# Substitutions in an antibody against a BolA-like protein

The surface that this antibody Fv covered on its target, a BolA-like protein from Oomycota, had two parts: a helical stretch rich in arginine and lysine, and neighbouring strands and loops bearing nonpolar side chains. Nothing was assayed; all structures and effects on binding were computed predictions.

Target sequence: MWGALRRGLTPSQRSSSQGLSAMRRMLSTKSEAELAMQASLESQLEATHVKVLDVSGGCGAMYDIEIVSPRFVGQSRVKQHRMVNEALKNEIKEMHGLTIRTLTPEQFAAKQ

Starting design: VH: QITLKESGPTLVKPTQTLTLTCTVSGFSLTFFTVHWIRQPPGKALEWLGVIYYNGEIYYNAAFMSRLTITKDNSKNQVVLTMNNMDPVDTATYYCAREDIITLEIEYWGQGTLVTVSS VL: DIQMTQSPSSLSASVGDRVTITCKASQDIENDVAWYQQKPGKAPKLLIYDASTRQTGVPDRFSGSGYGTDFTFTISSLQPEDIATYFCQQDYNEYRTFGQGTKLEIK

This is the structural model for those sequences.
């Protein structure tokens, strides 16, 4: 959504919902890091759904990731998470927190 | 700095329930996975179970009928409860955290010795 | 359950010796083995993961190898501070099975 509009909302208020710009700030803008990680996961793991969210208020310190891939079929959760970590090995070095939800396409369809 | 510390009773009578608390600091339980491991004196490490950051839990099948792991993210606490203690359950009990990159059990508490005897 | 059978159970060696410890998994676990060192009275310390990758700060004399079911841990030149019990561990799945341990002593 935000990629098409660009102009981005300010991150500074996090905090507050004051002012007339509140509507613009409520619209999420994907950072370059979030977009790059999404593209990497789509490319390296053939993911059919990826959601990368910076949950540290834009600091790049903590992320929540949801990913659906046919490559996860037949793999334990530990193996699925290792696949994600390997794909993001350079990005993870800078993180202080990360949560990952891995799903097969069948699992994702069942939850819709 | 990442720390984990086990606390609770050091002496338990047979048939009683053991409750151990792992208090963590330097990281958030919302994002990190914690394991419980024990070691009887002079014997091998025995993996007891894990509670994942998202609350999913896995237990060693040998203990699952009497073992419960819970956590409270806001209190920075992971709690191990083991019912029907027996002298063979005398061991040093550890809580430990996975590394976010390797997923290996890298950060260990100092351990607490629990003795089960009448 | 994945079983990890470690041998030998104990071992005596001299300073400077090459020491080898083996671990066998009850099923194919690819390279998903870690090796831990536990000195007396201390919690275990991770030395090797993914069968052969040294953890940061671990001296070069420690190494590991293997794939599938058969894994080897080697100390190329034993030092006095290497007195410890060594454990392999599978991490192929959520259930982290340890080997029985190898107690290493200096002659």
């Amino acid at each position: 959504m935000w990629g098409a509009l660009r102009r981005g909302l300010t991150p500074s208020q996090r905090s507050s919902s004051q002012g007339l710009s509140a509507m613009r700030r409520m619209l999420s803008t994907k950072s370059e890091a979030e977009l790059a990680m999404q593209a990497s996961l789509e490319s390296q793991l053939e993911a059919t759904h990826v959601k990368v969210l910076d949950v540290s208020g834009g600091c790049g310190a903590m992320y929540d990731i949801e990913i659906v891939s046919p490559r996860f079929v037949g793999q334990s959760r530990v193996k699925q998470h290792r696949m994600v970590n390997e794909a993001l090995k350079n990005e993870i070095k800078e993180m202080h927190g990360l949560t990952i939800r891995t799903l097969t396409p069948e699992q994702f369809a069942a939850k819709q | 700095q990442i720390t984990l510390k086990e606390s609770g009773p050091t002496l338990v009578k047979p048939t009683q329930t053991l409750t151990l608390t792992c208090t963590v600091s330097g990281f958030s339980l919302t994002f990190f996975t914690v394991h419980w491991i024990r070691q009887p004196p002079g014997k091998a490490l025995e993996w007891l179970g894990v509670i994942y950051y998202n609350g999913e839990i896995y237990y060693n099948a040998a203990f699952m009928s009497r073992l419960t792991i819970t956590k409270d993210n806001s209190k920075n606490q992971v709690v191990l409860t083991m019912n029907n203690m027996d002298p063979v359950d005398t061991a040093t009990y550890y809580c430990a955290r996975e590394d976010i990159i390797t997923l290996e059990i890298e950060y260990w508490g100092q351990g607490t010795l629990v003795t089960v005897s009448s | 359950d994945i079983q990890m059978t470690q041998s030998p159970s104990s071992l005596s060696a001299s300073v400077g010796d090459r020491v080898t410890i083996t671990c066998k998994a009850s099923q194919d676990i690819e390279n998903d083995v870690a090796w831990y060192q536990q000195k007396p009275g201390k919690a275990p310390k991770l030395l090797i993961y993914d069968a052969s990758t040294r953890q940061t700060g671990v001296p070069d004399r420690f190494s590991g190898s293997g794939y599938g079911t058969d894994f080897t841990f080697t100390i190329s030149s034993l030092q006095p501070e290497d007195i410890a019990t060594y454990f392999c561990q599978q991490d192929y799945n959520e259930y982290r099975t340890f080997g029985q341990g190898t107690k290493l002593e200096i002659k």

Residues labelled heavy or light belong to the antibody, and numbering is sequential along each chain.

## Tryptophan in place of heavy Glu56, leucine in place of light Asn93

Heavy Glu56, in CDR-H2, formed a salt bridge with target Arg77, while light Asn93, in CDR-L3, grazed target Ser76 and Val78. The antibody was given tryptophan and leucine, respectively, and its predicted grip loosened greatly.

No reliable pose emerged. Losing the charge pair may have hurt, but the two effects could not be separated. The starting design was retained.

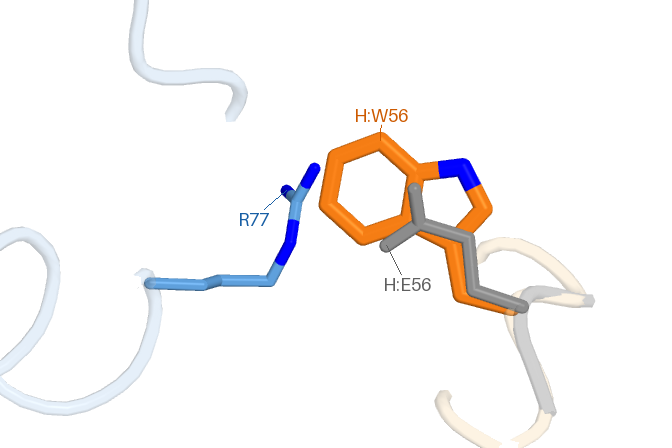
Tryptophan (orange) in place of heavy Glu56 (gray), laid onto the earlier design's pose beside target Arg77 (blue). Here and below, any dashes link polar atoms that lie close in one sampled model; the description keeps to bonds found in a majority of the models.

## Arginine in place of light Asn93

Binding was evaluated for arginine alone in place of light Asn93, at the fringe of target Ser76 and Val78. It hurt predicted binding badly, and the starting design stayed.

The complex could not be modelled with confidence. A long, positive side chain plausibly suited neither the space nor the basic helix nearby.

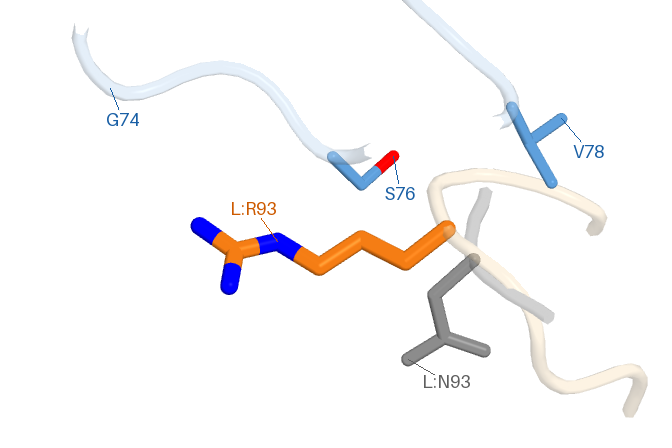
Arginine in place of light Asn93, with target Gly74, Ser76 and Val78.

## Asparagine in place of light Asp32, serine in place of light Asp91

Both aspartates formed salt bridges with target Arg82, and light Asp32, in CDR-L1, also paired with target Lys79. According to the prediction, asparagine at 32 and serine at 91 made the antibody better at holding the target. This became the best design so far.

Both new side chains hydrogen-bonded to target Arg82, and light 91 kept its backbone bond there, although light Tyr92 lost contact with target Lys79. Neutral groups may have been less costly to withdraw from water, but neither substitution could be credited alone.

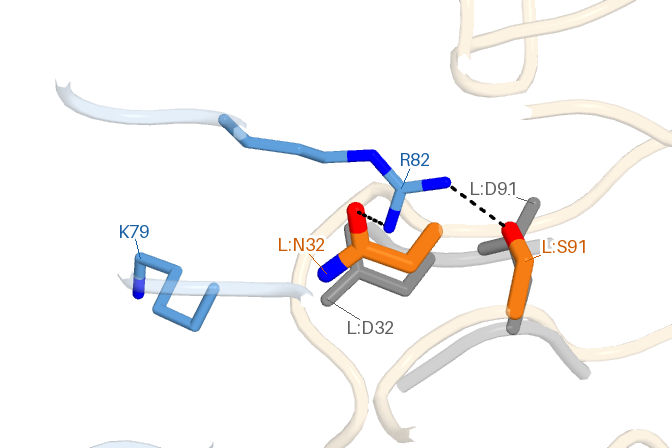
Serine in place of light Asp91 and asparagine in place of light Asp32, with target Lys79 and Arg82.

## Tyrosine in place of light Ser91, methionine in place of light Tyr92

Light Ser91 hydrogen-bonded to target Arg82, and the backbone of light Tyr92 to target Ser76. With tyrosine at 91 and methionine at 92, the modelled interface became far weaker, and both were dropped.

The antibody had no dependable placement. Tyrosine may have crowded a site that accommodated the smaller aspartate and serine, though methionine could also have been responsible.

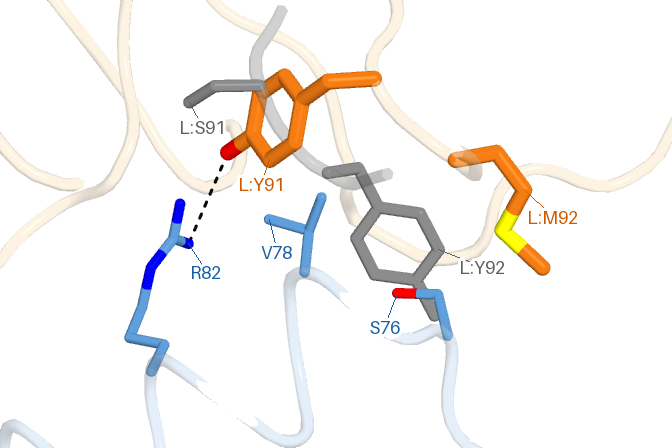
Tyrosine in place of light Ser91 and methionine in place of light Tyr92, with target Ser76, Val78 and Arg82.

## Glutamine in place of heavy Leu103

Heavy Leu103, in CDR-H3, rested against target His81 and Arg82. Glutamine took its place, and the expected grip loosened sharply, so leucine stayed.

No trustworthy pose was available to inspect. A polar amide was probably a poor replacement for hydrocarbon pressed against the helix.

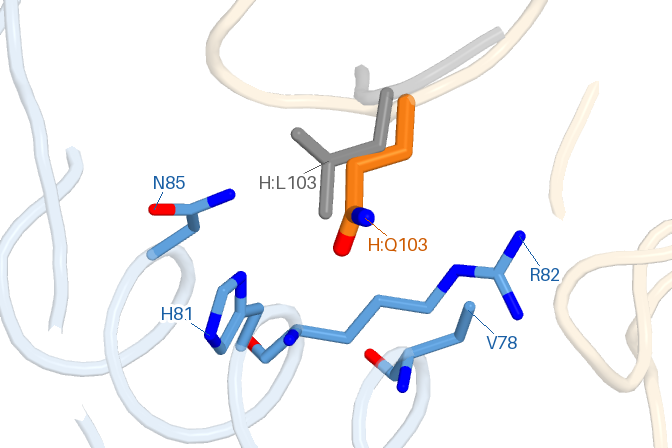
Glutamine in place of heavy Leu103, with target Val78, His81, Arg82 and Asn85.

## Serine in place of heavy Tyr53

Heavy Tyr53, in CDR-H2, lay against target His81, Thr99 and Ile100, hydrogen-bonding to the backbone of the last. Serine was evaluated here and helped predicted binding greatly, giving a new best design so far.

Serine only brushed target Leu98 and Thr99, and heavy Phe31 lost its packing against that threonine. However, heavy Tyr52 now met target His81, while heavy Asn54 bonded to the backbone of target Ile100 and touched target Arg101. Despite its own contacts, the bulky ring had apparently kept its neighbours from settling.

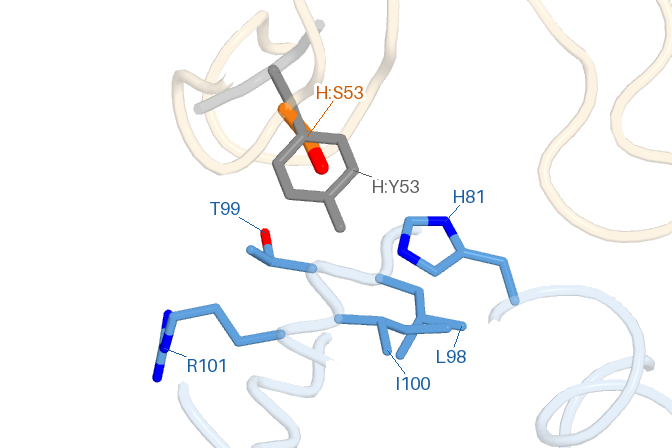
Serine in place of heavy Tyr53, with target His81, Leu98, Thr99, Ile100 and Arg101.

## Histidine in place of heavy Phe31

Heavy Phe31, in CDR-H1, covered target Val55, Met62, Gly97 and Leu98. In the prediction, histidine made the antibody far worse at holding the target, and it was set aside.

Histidine touched the same residues, so the contacts did not explain the drop. Its smaller, more polar ring likely matched this greasy patch less well.

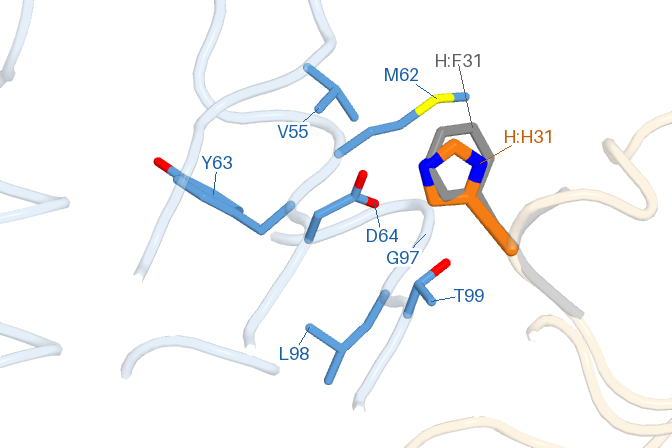
Histidine in place of heavy Phe31, with target residues including Val55, Met62, Gly97 and Leu98.

## Phenylalanine in place of heavy Ile100

Heavy Ile100, in CDR-H3, touched target Met95 and Gly97, and its backbone hydrogen-bonded to target Asn85. With phenylalanine there, the computed interface became stronger, making this the best design so far.

The backbone bond survived, and the ring spread across target Ile92, Met95, His96, Gly97 and Leu98. Fuller coverage of this largely nonpolar surface seemingly outweighed the packing that heavy Phe32 lost against target His96 and Gly97.

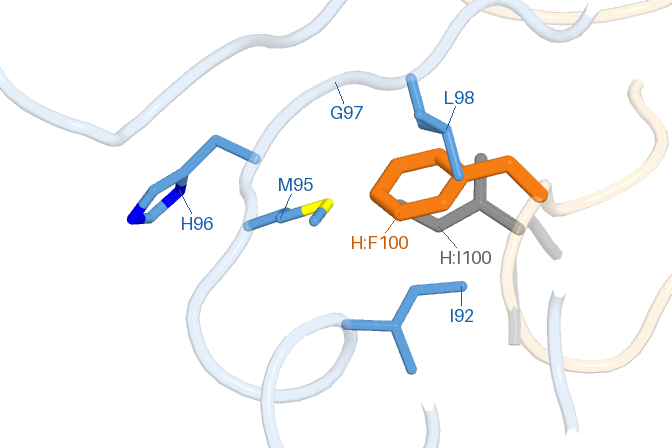
Phenylalanine in place of heavy Ile100, with target Ile92, Met95, His96, Gly97 and Leu98.

## Tyrosine in place of heavy Phe32

Heavy Phe32, in CDR-H1, now only skimmed target His96. The antibody received tyrosine here, and its predicted grip stayed about the same, so phenylalanine remained.

Tyrosine hydrogen-bonded to the backbone of target His96. That bond may simply have replaced one with water, bringing little net gain.

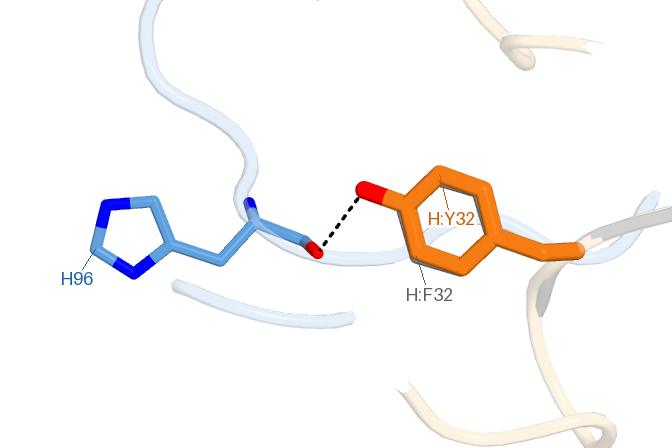
Tyrosine in place of heavy Phe32, with target His96.

## Threonine in place of heavy Phe31, serine in place of heavy Phe100

These rings shared target Gly97 and Leu98 and covered the nonpolar patches on either side. Binding was computed for threonine at 31 with serine at 100, which hurt it severely. Both rings were kept.

Threonine scarcely reached target Met62 and Thr99, while serine touched target Leu98 and bonded to its backbone. Heavy Tyr52, Asn54 and Leu103 also lost contacts, suggesting that removing both rings unsettled the wider interface.

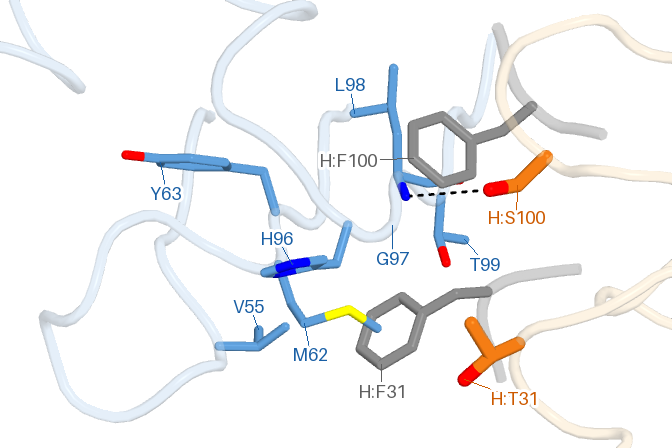
Serine in place of heavy Phe100 and threonine in place of heavy Phe31, with target residues including Val55, Met62, Gly97 and Leu98.

## Leucine in place of heavy Tyr52, arginine in place of light Asn32

Heavy Tyr52 leaned on target Arg77 and His81; light Asn32 touched and hydrogen-bonded to target Arg82. According to the prediction, leucine and arginine, respectively, left the antibody about as good at holding the target. Neither was carried forward.

Leucine made no lasting contact. Arginine lay against the like-charged target Arg82, which lost its bonds to heavy Glu104 and light Ser91. Gains elsewhere perhaps compensated: the heavy Phe100 backbone bonded to target His81, and heavy Leu103 reached target Val78.

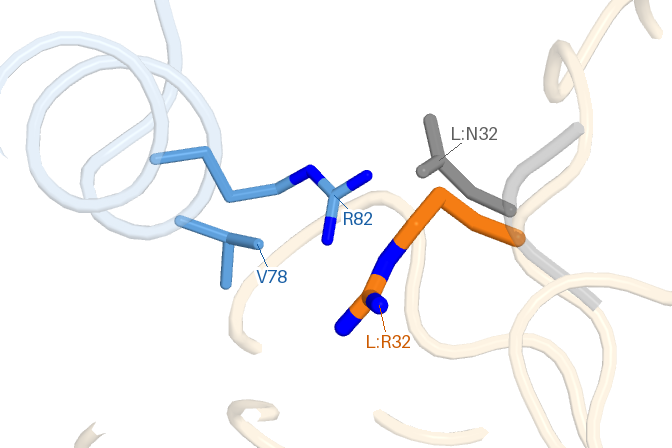
Arginine in place of light Asn32, with target Val78 and Arg82.

## Aspartate in place of light Asn32

This design restored aspartate where light Asn32 hydrogen-bonded to target Arg82. The modelled interface became neither clearly stronger nor weaker, and asparagine stayed.

Salt bridges to target Lys79 and Arg82 returned, as did the contact between light Tyr92 and that lysine. Their lack of benefit suggested that the earlier paired gain owed more to light Ser91, although the heavy chain had since changed.

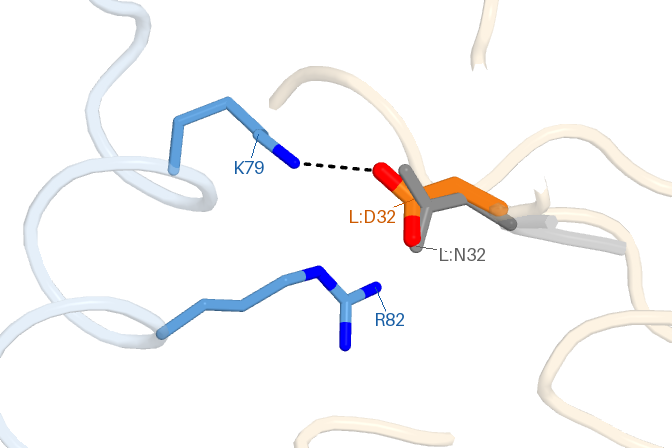
Aspartate in place of light Asn32, with target Lys79 and Arg82.

## Isoleucine in place of heavy Leu103

The antibody was altered with isoleucine in place of heavy Leu103, which sat against target His81 and Arg82. Its expected grip was essentially unchanged, and leucine was retained.

Isoleucine met the same residues. Set beside glutamine, this implied that nonpolar character mattered more here than branching.

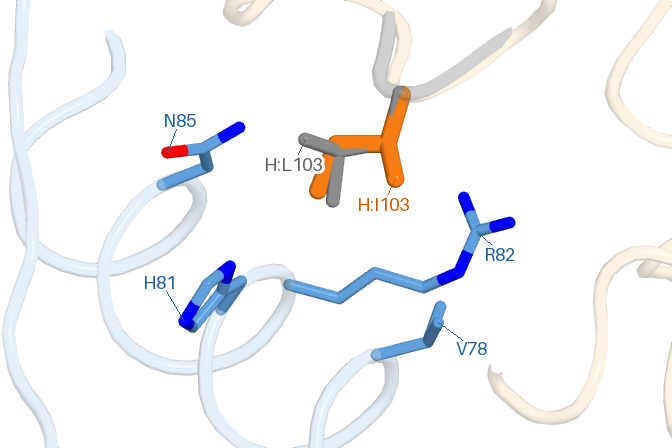
Isoleucine in place of heavy Leu103, with target Val78, His81, Arg82 and Asn85.

## Isoleucine in place of heavy Asn54

Heavy Asn54, in CDR-H2, hydrogen-bonded to the backbone of target Ile100. Isoleucine was evaluated and neither helped nor hurt predicted binding appreciably, so the best design so far stood.

Isoleucine rested on target Arg101, and light Glu94 settled against target Arg77 and Val78, while heavy Glu104 lost its salt bridge with target Arg82. Added packing may have balanced the lost polar bonds.

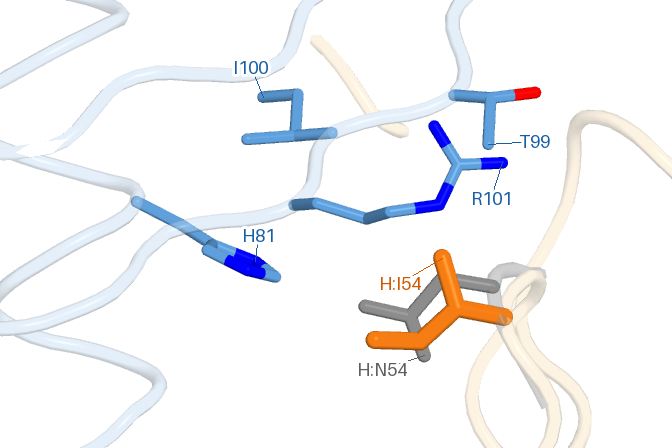
Isoleucine in place of heavy Asn54, with target His81, Thr99, Ile100 and Arg101.

## Glutamine in place of heavy Phe31, asparagine in place of light Glu94

Heavy Phe31 covered the patch around target Val55 and Met62, whereas light Glu94, in CDR-L3, lightly touched target Ser76, Arg77 and Val78. By prediction, glutamine and asparagine, respectively, made the antibody much worse at holding the target. Neither was adopted.

Glutamine touched target Met62 and hydrogen-bonded to target Thr99; asparagine met target Arg77 and bonded to the backbone of target Val78. Heavy Tyr52 and Asn54 lost contacts. Losing the nonpolar ring was a likely cause, consistent with the histidine design, though not isolated here.

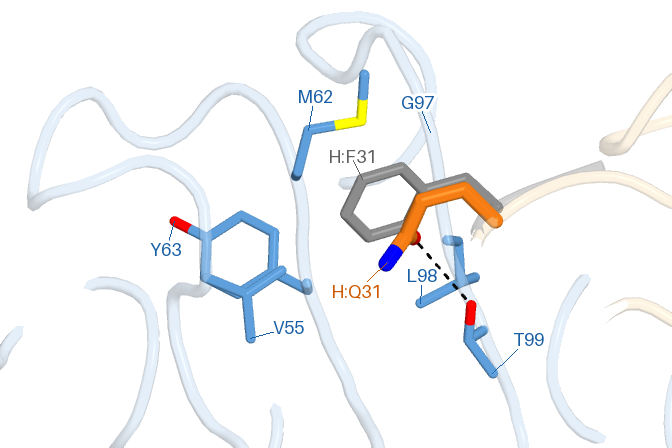
Glutamine in place of heavy Phe31, with target Val55, Met62, Tyr63, Gly97, Leu98 and Thr99.

## The final design and what this target wants

The best design overall combined light Asn32 and Ser91 with heavy Ser53 and Phe100. It was predicted to bind far better than the start, with a confidently modelled interface.

Final design: VH: QITLKESGPTLVKPTQTLTLTCTVSGFSLTFFTVHWIRQPPGKALEWLGVIYSNGEIYYNAAFMSRLTITKDNSKNQVVLTMNNMDPVDTATYYCAREDFITLEIEYWGQGTLVTVSS VL: DIQMTQSPSSLSASVGDRVTITCKASQDIENNVAWYQQKPGKAPKLLIYDASTRQTGVPDRFSGSGYGTDFTFTISSLQPEDIATYFCQQSYNEYRTFGQGTKLEIK

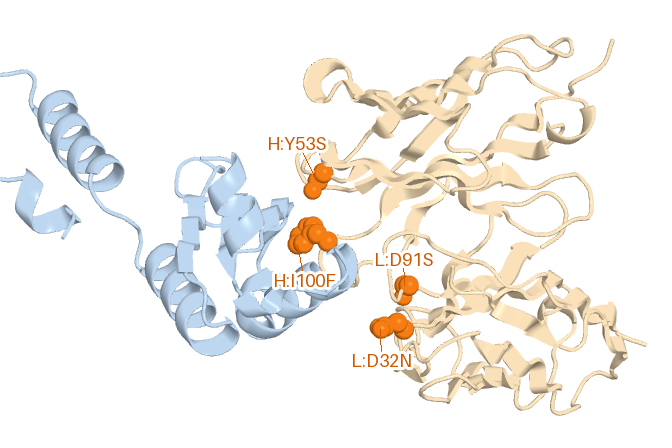
The whole final complex, with the target pale blue, the antibody pale orange and the substituted side chains as orange spheres.

The predictions favored large nonpolar rings at heavy 31 and 100, covering the surface around target Gly97 and Leu98, and leucine or isoleucine at heavy 103 against the helix. They preferred small serine to tyrosine at heavy 53, apparently letting its neighbours engage.

Along the basic helix, the favored design paired heavy Glu56, light Glu30 and heavy Glu104 with target Arg77, Lys79 and Arg82, respectively. Small, polar light Ser91 also held target Arg82, and the CDR-H3 backbone bonded to target Asn85. Light 32, heavy 32 and heavy 54 tolerated the alternatives tried.

The predictions argued against polar side chains at heavy 31 or 103 and arginine at light 93. Less certainly, because the substitutions came in pairs, they discouraged bulk at light 91, serine at heavy 100 and loss of the acid at heavy 56. Overall, they rewarded well-fitted nonpolar packing more consistently than extra hydrogen bonds or salt bridges.